Designing a minibinder for UPF0311 protein C41B8_03396

The target is UPF0311 protein C41B8_03396 from Salinisphaera, or possibly one domain of it.

Target sequence: MALLLDSEVDMTEPQAPALTFICRLQVSLGEPVDFGVNALGRRRYVPITGGTVSGPYLSGRVLPGGGDWQTIRPDGVVDLRAQYAFELDCGTYIEMDNSGLRYAPPDVAAELAAGRAVSPSDYYFQTCARLNAAAGPYDWLTRTLFVAGAERHADQVDVELFALGLLSCDKREGQS

Starting binder: SFFFKFFEGMSPEELAAEFEEAFLVFLEEKSDKNKPVNKADKLDIFLEFMKELLEDEDPEYKEALENLASYFLTLRFL

Folding the sequences together gives this model.
């Protein structure tokens, strides 16, 4: 209502979609499996062994048994797709299908590999996600697109997940 | 430039293997033979290796060397 009457909005300038912070995932990683070069390129699988989910809309634990399926491109870009599940504190199961790109130039990649603190803004690690849930209080996830920024650590990836668009507060955990 | 001729006709895997061999020689030359080299020190020596390679190469191959280095580090360490 107010936006339609707000003369300060320049209708000729592009406006970015709103983002709503959903949760932080701390995703534990197992030992990589290197497939070598096959018909899909240089392929690698990184098991997901567990982790945590914490945030205003979703909180719980990451289930083991998923993994991150990667193609390592000759220019050093990791083209990745992680598929896994997490269990909310209430017992509801959520499926996560998270695709994205990771790239660090050599000097930053060396610092990451050395285990030194590297600002997540010094490299690219961004993803798009789809979530799925059974019919019920979380099925709105199936009608929402998600994006995330991520941070790489030696045996963990931290993911901050955002919904594209504004969400009503009645979807927050502990709200009714 | 030695790496220029290795770029021609080689697969990314062959280039990565040659790059690694060159780095291992450099690492042996720069490390203290009486002490194990921890991962962080190894990667500091890697950065020195890259600096010397880039200084010795024709500038037109800078991007190709940086891509190869990112690929190597990602494959072996990330």
């Amino acid at each position: 209502m107010a936006l339609l009457l707000d003369s300060e909005v320049d209708m000729t300038e592009p406006q970015a979609p709103a983002l709503t912070f959903i949760c932080r995932l701390q995703v534990s990683l197992g030992e990589p499996v290197d497939f070598g070069v096959n018909a899909l390129g240089r392929r690698r699988y990184v098991p997901i062994t567990g982790g945590t989910v914490s945030g205003p809309y979703l909180s719980g634990r990451v289930l083991p048994g998923g993994g991150d399926w990667q193609t390592i491109r000759p220019d050093g870009v990791v083209d990745l797709r992680a598929q896994y599940a997490f269990e909310l504190d209430c017992g509801t199961y959520i499926e996560m299908d998270n695709s994205g790109l990771r790239y660090a130039p050599p000097d930053v990649a060396a610092e990451l590999a050395a285990g030194r603190a590297v600002s997540p803004s010094d490299y690219y690690f961004q993803t798009c996600a789809r979530l799925n849930a059974a019919a019920g209080p979380y099925d709105w996830l199936t009608r929402t697109l998600f994006v995330a920024g991520a941070e790489r650590h030696a045996d963990q990836v931290d993911v901050e997940l955002f919904a594209l668009g504004l969400l009503s507060c009645d979807k927050r955990e502990g709200q009714s | 430039s030695f790496f220029f001729k290795f770029f021609e006709g080689m697969s990314p895997e062959e280039l990565a293997a040659e790059f690694e061999e060159a780095f291992l020689v450099f690492l042996e030359e720069k490390s203290d033979k009486n002490k194990p080299v921890n991962k962080a020190d190894k990667l500091d020596i890697f950065l020195e290796f890259m600096k010397e390679l880039l200084e010795d190469e024709d500038p037109e191959y800078k991007e190709a060397l940086e891509n190869l280095a990112s690929y190597f580090l990602t494959l072996r360490f990330l």

All structures and outcomes here are computed predictions, not laboratory measurements.

1. Does predicted binding drop after mutating binder lysine 39 to arginine and asparagine 67 to aspartate? Lys39 hydrogen-bonds to the backbone of target Ala113, and Asn67 rests against target Asp75. Yes, it drops, and the starting design remains the current lead. Both contacts survive, but Asp67 puts a negative charge beside target Asp75, which may repel it. Neither mutation is tested alone.

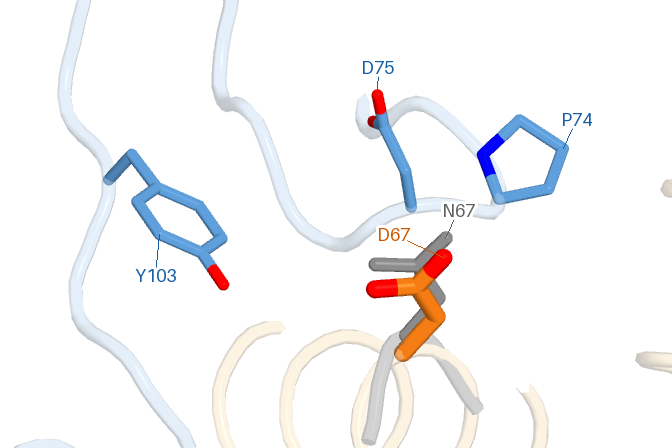
Asparagine 67 (gray) to aspartate (orange), with target Pro74, Asp75 and Tyr103 (blue). Here and below, any dashes link polar atoms that lie close in one sampled model; only those that persist from model to model count as bonds in the text.

2. Would serine 70 to tyrosine with threonine 74 to isoleucine make a stronger or weaker candidate? Binder Ser70 hydrogen-bonds to the backbone of target Ala104, while Thr74 touches target Ile72 and bonds through its backbone to target Arg44. Much weaker, the prediction suggests. The variant cannot be placed reliably, perhaps because the larger side chains crowd a close-fitting surface.

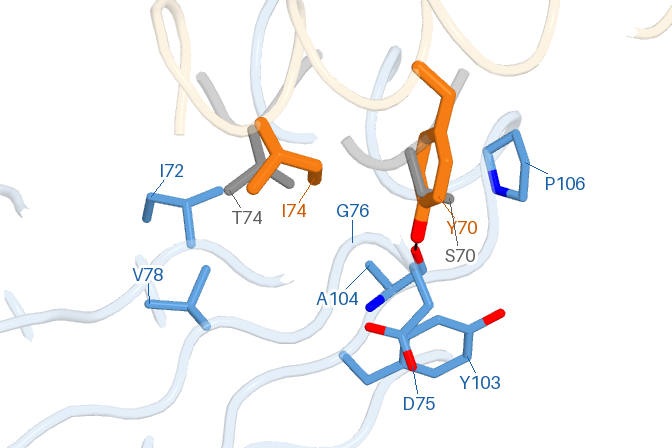
Serine 70 to tyrosine and threonine 74 to isoleucine, with target Ile72, Tyr103 and Ala104.

3. Does alanine 69 to valine, where the binder meets target Pro106, give the target a stronger partner? No, a weaker one is predicted. Val69 still meets Pro106, but binder Glu13 loses its salt bridge to target Arg42, and binder Lys39 its hydrogen bond. The branched side chain may nudge the binder out of position.

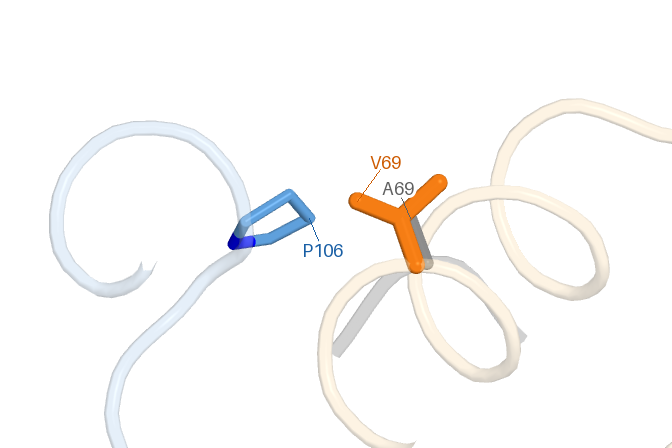
Alanine 69 to valine, with target Pro106.

4. What do leucine 54 to arginine and phenylalanine 77 to methionine mean for target engagement? Binder Leu54 has no lasting contact, while Phe77 lies against target Ala113. Stronger engagement is predicted, and this variant becomes the current lead. Arg54 forms a salt bridge with target Asp107, whereas Met77 only grazes Ala113. The new charge pair is a plausible reason, though the mutations' effects cannot be separated.

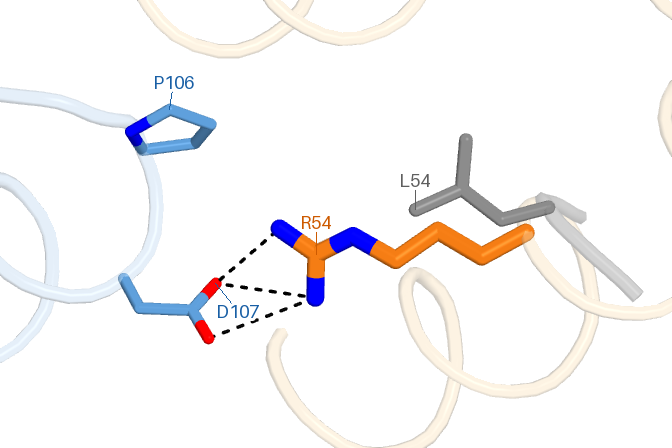
Leucine 54 to arginine, with target Pro106 and Asp107.

5. Does modelled binding fall after glutamate 13 to aspartate and aspartate 44 to alanine? Binder Glu13 touches target Val37, and Asp44 forms a salt bridge with target Arg116 while lying near the like-charged target Glu111. Yes, it falls. The shorter Asp13 only brushes target Val37 and Pro74, and Ala44 makes no consistent contact. These losses probably outweigh any relief from repulsion.

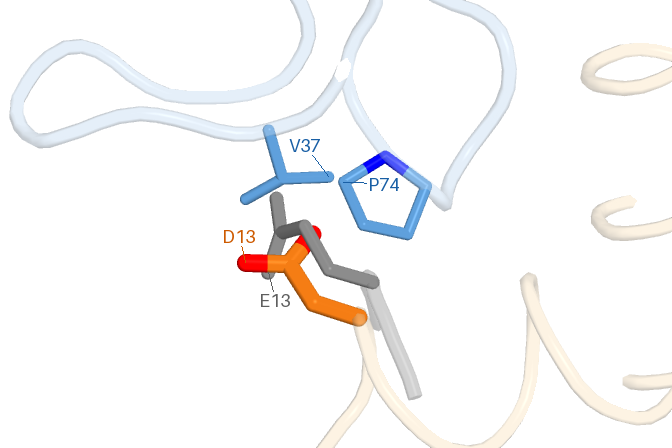
Glutamate 13 to aspartate, with target Val37 and Pro74 and the old binder overlaid on the new pose.

6. Is a variant with leucine 47 to alanine and leucine 75 to methionine a stronger or weaker candidate? Binder Leu47 sits against target Asp107 and Ala110, and Leu75 against target Arg42. Far weaker, by prediction. No dependable arrangement emerges. Alanine may leave a gap against the target helix, although Met75 could also contribute.

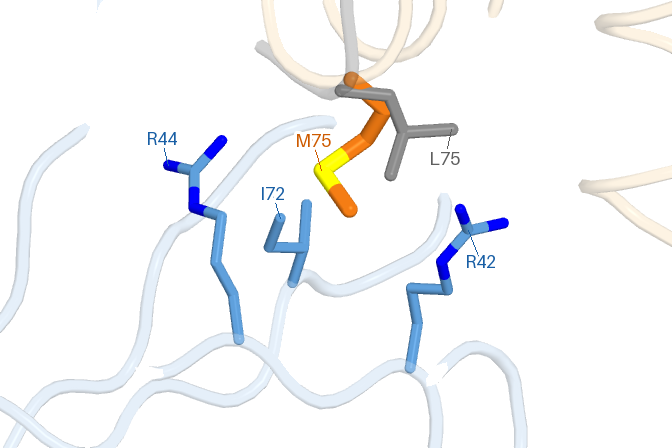
Leucine 75 to methionine, overlaid on the earlier pose, with target Arg42, Arg44 and Ile72.

7. Does the target gain a stronger partner from leucine 47 to glutamine and arginine 54 to phenylalanine? Binder Leu47 touches target Asp107 and Ala110, and Arg54 pairs with that same aspartate. No, a much weaker one is expected. The new contacts are uncertain, but phenylalanine cannot form a salt bridge, and polar glutamine may be a poor substitute for leucine's nonpolar surface.

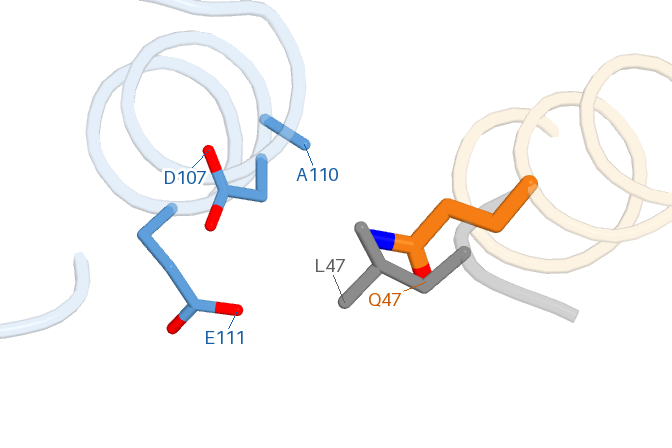
Leucine 47 to glutamine, with target Asp107, Ala110 and Glu111.

8. How does engagement respond to leucine 47 to phenylalanine alone, at the binder's contact with target Asp107 and Ala110? It is predicted to weaken sharply. There is no trustworthy structure to inspect, but hydrophobicity alone appears insufficient here, and the rigid ring may be too large.

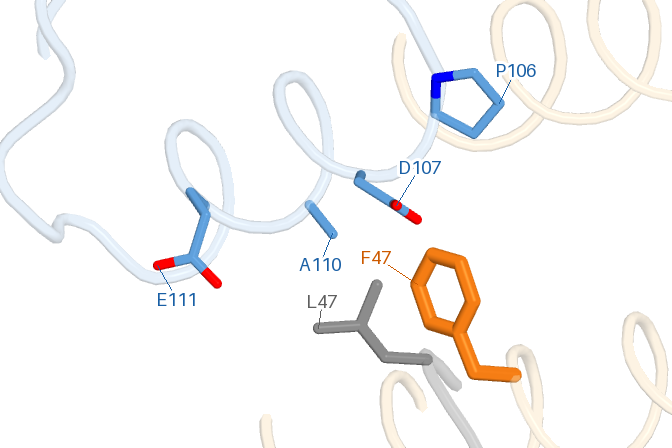
Leucine 47 to phenylalanine, with target Pro106, Asp107, Ala110 and Glu111.

9. Does computed binding go down with asparagine 67 to glutamine and leucine 73 to isoleucine? Binder Asn67 touches target Asp75, and Leu73 covers target Pro106, Ala109 and Ala110. No, it goes up, and both mutations join the current lead. Gln67 keeps its contact, while Ile73 retains only the two alanines. Binder Phe46 now reaches target Pro106 and Ala110, and binder Ser70 meets target Tyr103, although binder Leu47 and Thr74 lose some packing. The rearrangement may improve the fit, but neither mutation can take sole credit.

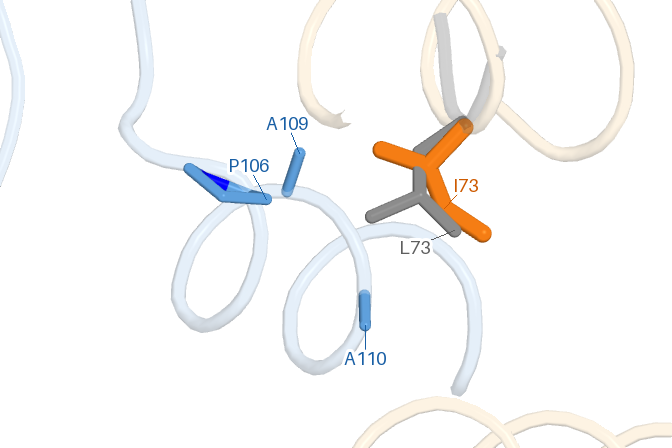
Leucine 73 to isoleucine, with target Pro106, Ala109 and Ala110.

10. Would phenylalanine 46 to tyrosine with leucine 78 to serine strengthen or weaken the candidate? Binder Phe46 touches target Pro106 and Ala110, while Leu78 nestles among target Ala109, Leu112, Ala113 and Arg152, its backbone bonding to that arginine. They weaken it greatly in the prediction, leaving its placement unresolved. Both put a hydroxyl at a largely nonpolar contact, and serine also removes bulk, so either could be responsible.

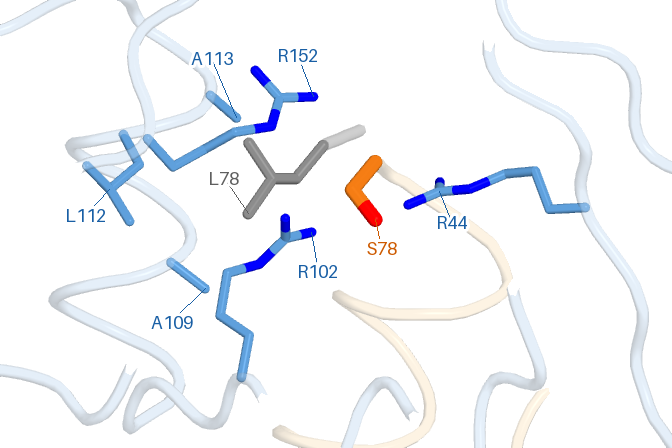
Leucine 78 to serine, overlaid on the earlier pose, with target Ala109, Leu112, Ala113 and Arg152.

11. Does leucine 47 to isoleucine, where the binder rests on target Asp107, make a stronger partner than the current lead? No, a far weaker one is predicted, with no reliable placement. These side chains are equal in size, so shape is the likely issue: isoleucine branches closer to the backbone and is less favorable in a helix.

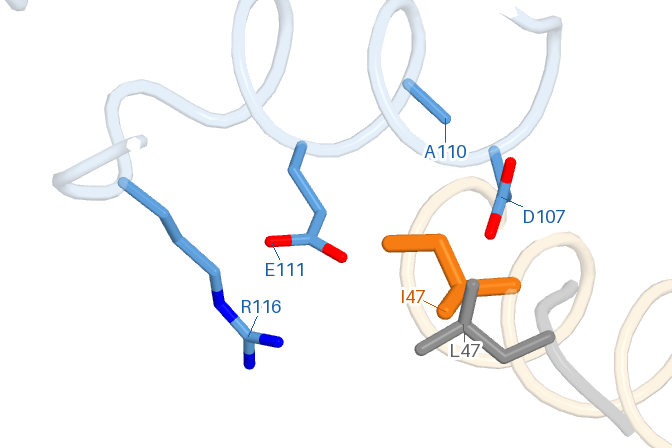
Leucine 47 to isoleucine, with target Asp107, Ala110, Glu111 and Arg116.

12. What happens to engagement when leucine 47 to isoleucine comes with glutamate 66 to lysine? Binder Leu47 touches target Asp107, and Glu66 touches target Pro106. Much weaker engagement is expected, and the contacts cannot be assigned. Ile47 alone already does comparable harm, so Lys66 offers no rescue and its own effect is unclear.

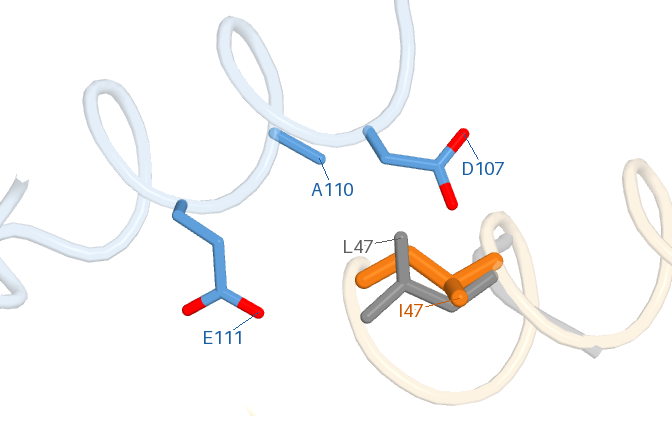
Leucine 47 to isoleucine, overlaid on the earlier pose, with target Asp107, Ala110 and Glu111.

13. Does predicted binding decline after arginine 54 to asparagine and glutamine 67 to tyrosine? Binder Arg54 forms the salt bridge to target Asp107, and Gln67 lies against target Asp75. Yes, steeply, and no convincing complex emerges. Short, neutral asparagine cannot replace the charge pair, and tyrosine may crowd the target loop.

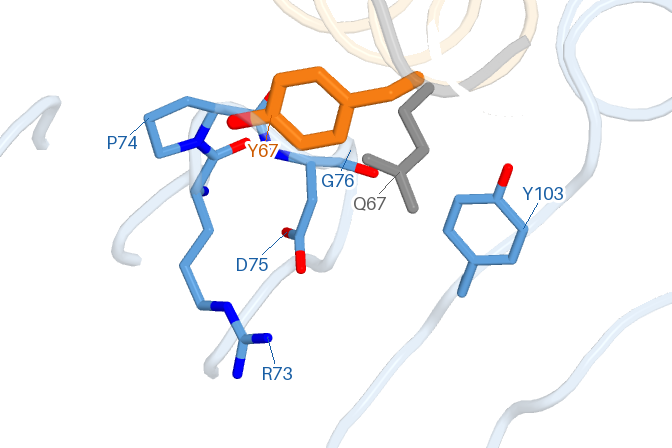
Glutamine 67 to tyrosine, overlaid on the earlier pose, with target Pro74, Asp75 and Tyr103.

14. Is the candidate stronger or weaker with aspartate 44 to asparagine and glutamine 67 back to asparagine? Binder Asp44 pairs with target Arg116, and Gln67 touches target Asp75. Weaker, as modelled. Asn67 keeps its contact, while Asn44 trades the salt bridge for a hydrogen bond. The lost charge may explain this, though shortening residue 67 could matter too.

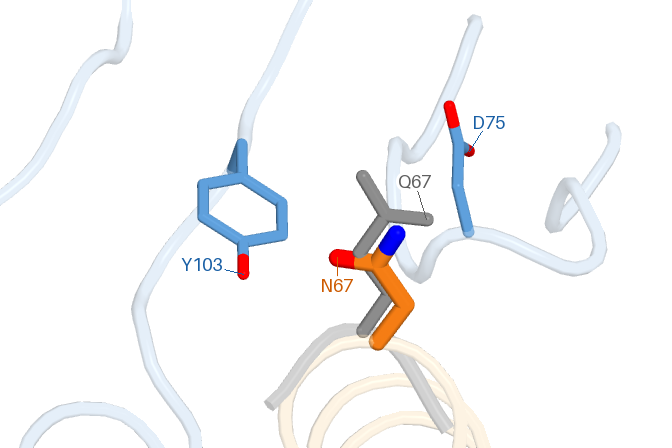
Glutamine 67 to asparagine, with target Asp75 and Tyr103.

15. What follows for engagement from leucine 43 to alanine, where the binder meets target Ala110, Ala113 and Ala114? Stronger engagement is predicted, making this variant the current lead. Ala43 touches only Ala110, and binder Lys39 loses its hydrogen bond, but binder Leu47 regains target Ala110 and binder Met77 settles against target Ala113. A smaller side chain may let the helices fit together more closely.

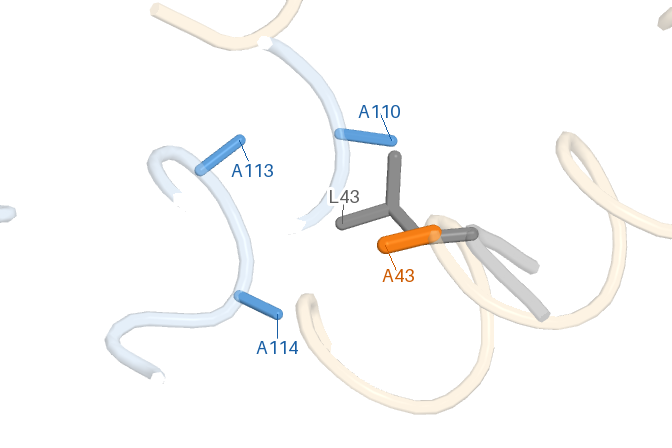
Leucine 43 to alanine, with target Ala110, Ala113 and Ala114.

The best design overall is variant 15, which carries Ala43, Arg54, Gln67, Ile73 and Met77. It is predicted to bind far better than the start, with a confidently modelled interface.

Final binder: SFFFKFFEGMSPEELAAEFEEAFLVFLEEKSDKNKPVNKADKADIFLEFMKELREDEDPEYKEALEQLASYFITLRML

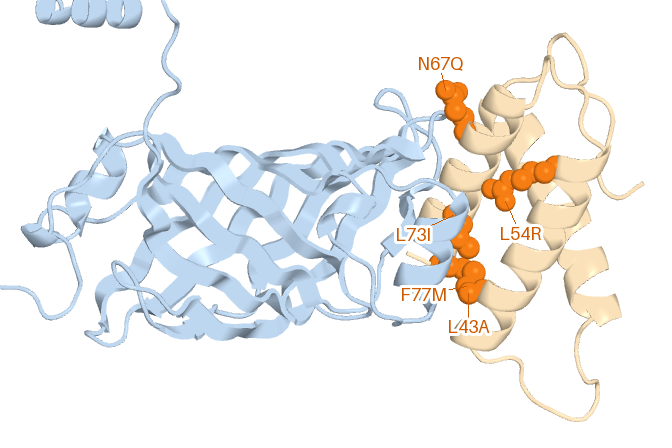
The final complex, with the target pale blue, the binder pale orange and side chains that differ from the start as orange spheres.

The predictions favor close nonpolar packing against the target's alanine-rich helix, from Pro106 to Ala114. On the binder, that means leucine at 47, small alanines at 43 and 69, and hydrophobic Phe46, Ile73, Met77 and Leu78. Single mutations support the choices at 43, 47 and 69, while evidence elsewhere comes from pairs.

Around this core, they favor a negative side chain at binder position 44 for target Arg116, a positive one at 54 for target Asp107, and neutral glutamine at 67 beside target Asp75. They also favor keeping binder Ser70 and Thr74 compact, and binder Glu13 long enough to reach target Val37 and Arg42. They argue against replacing binder Leu47, even with isoleucine, adding bulk at 69 or 70, removing the charges at 44 or 54, and making the nonpolar contacts polar.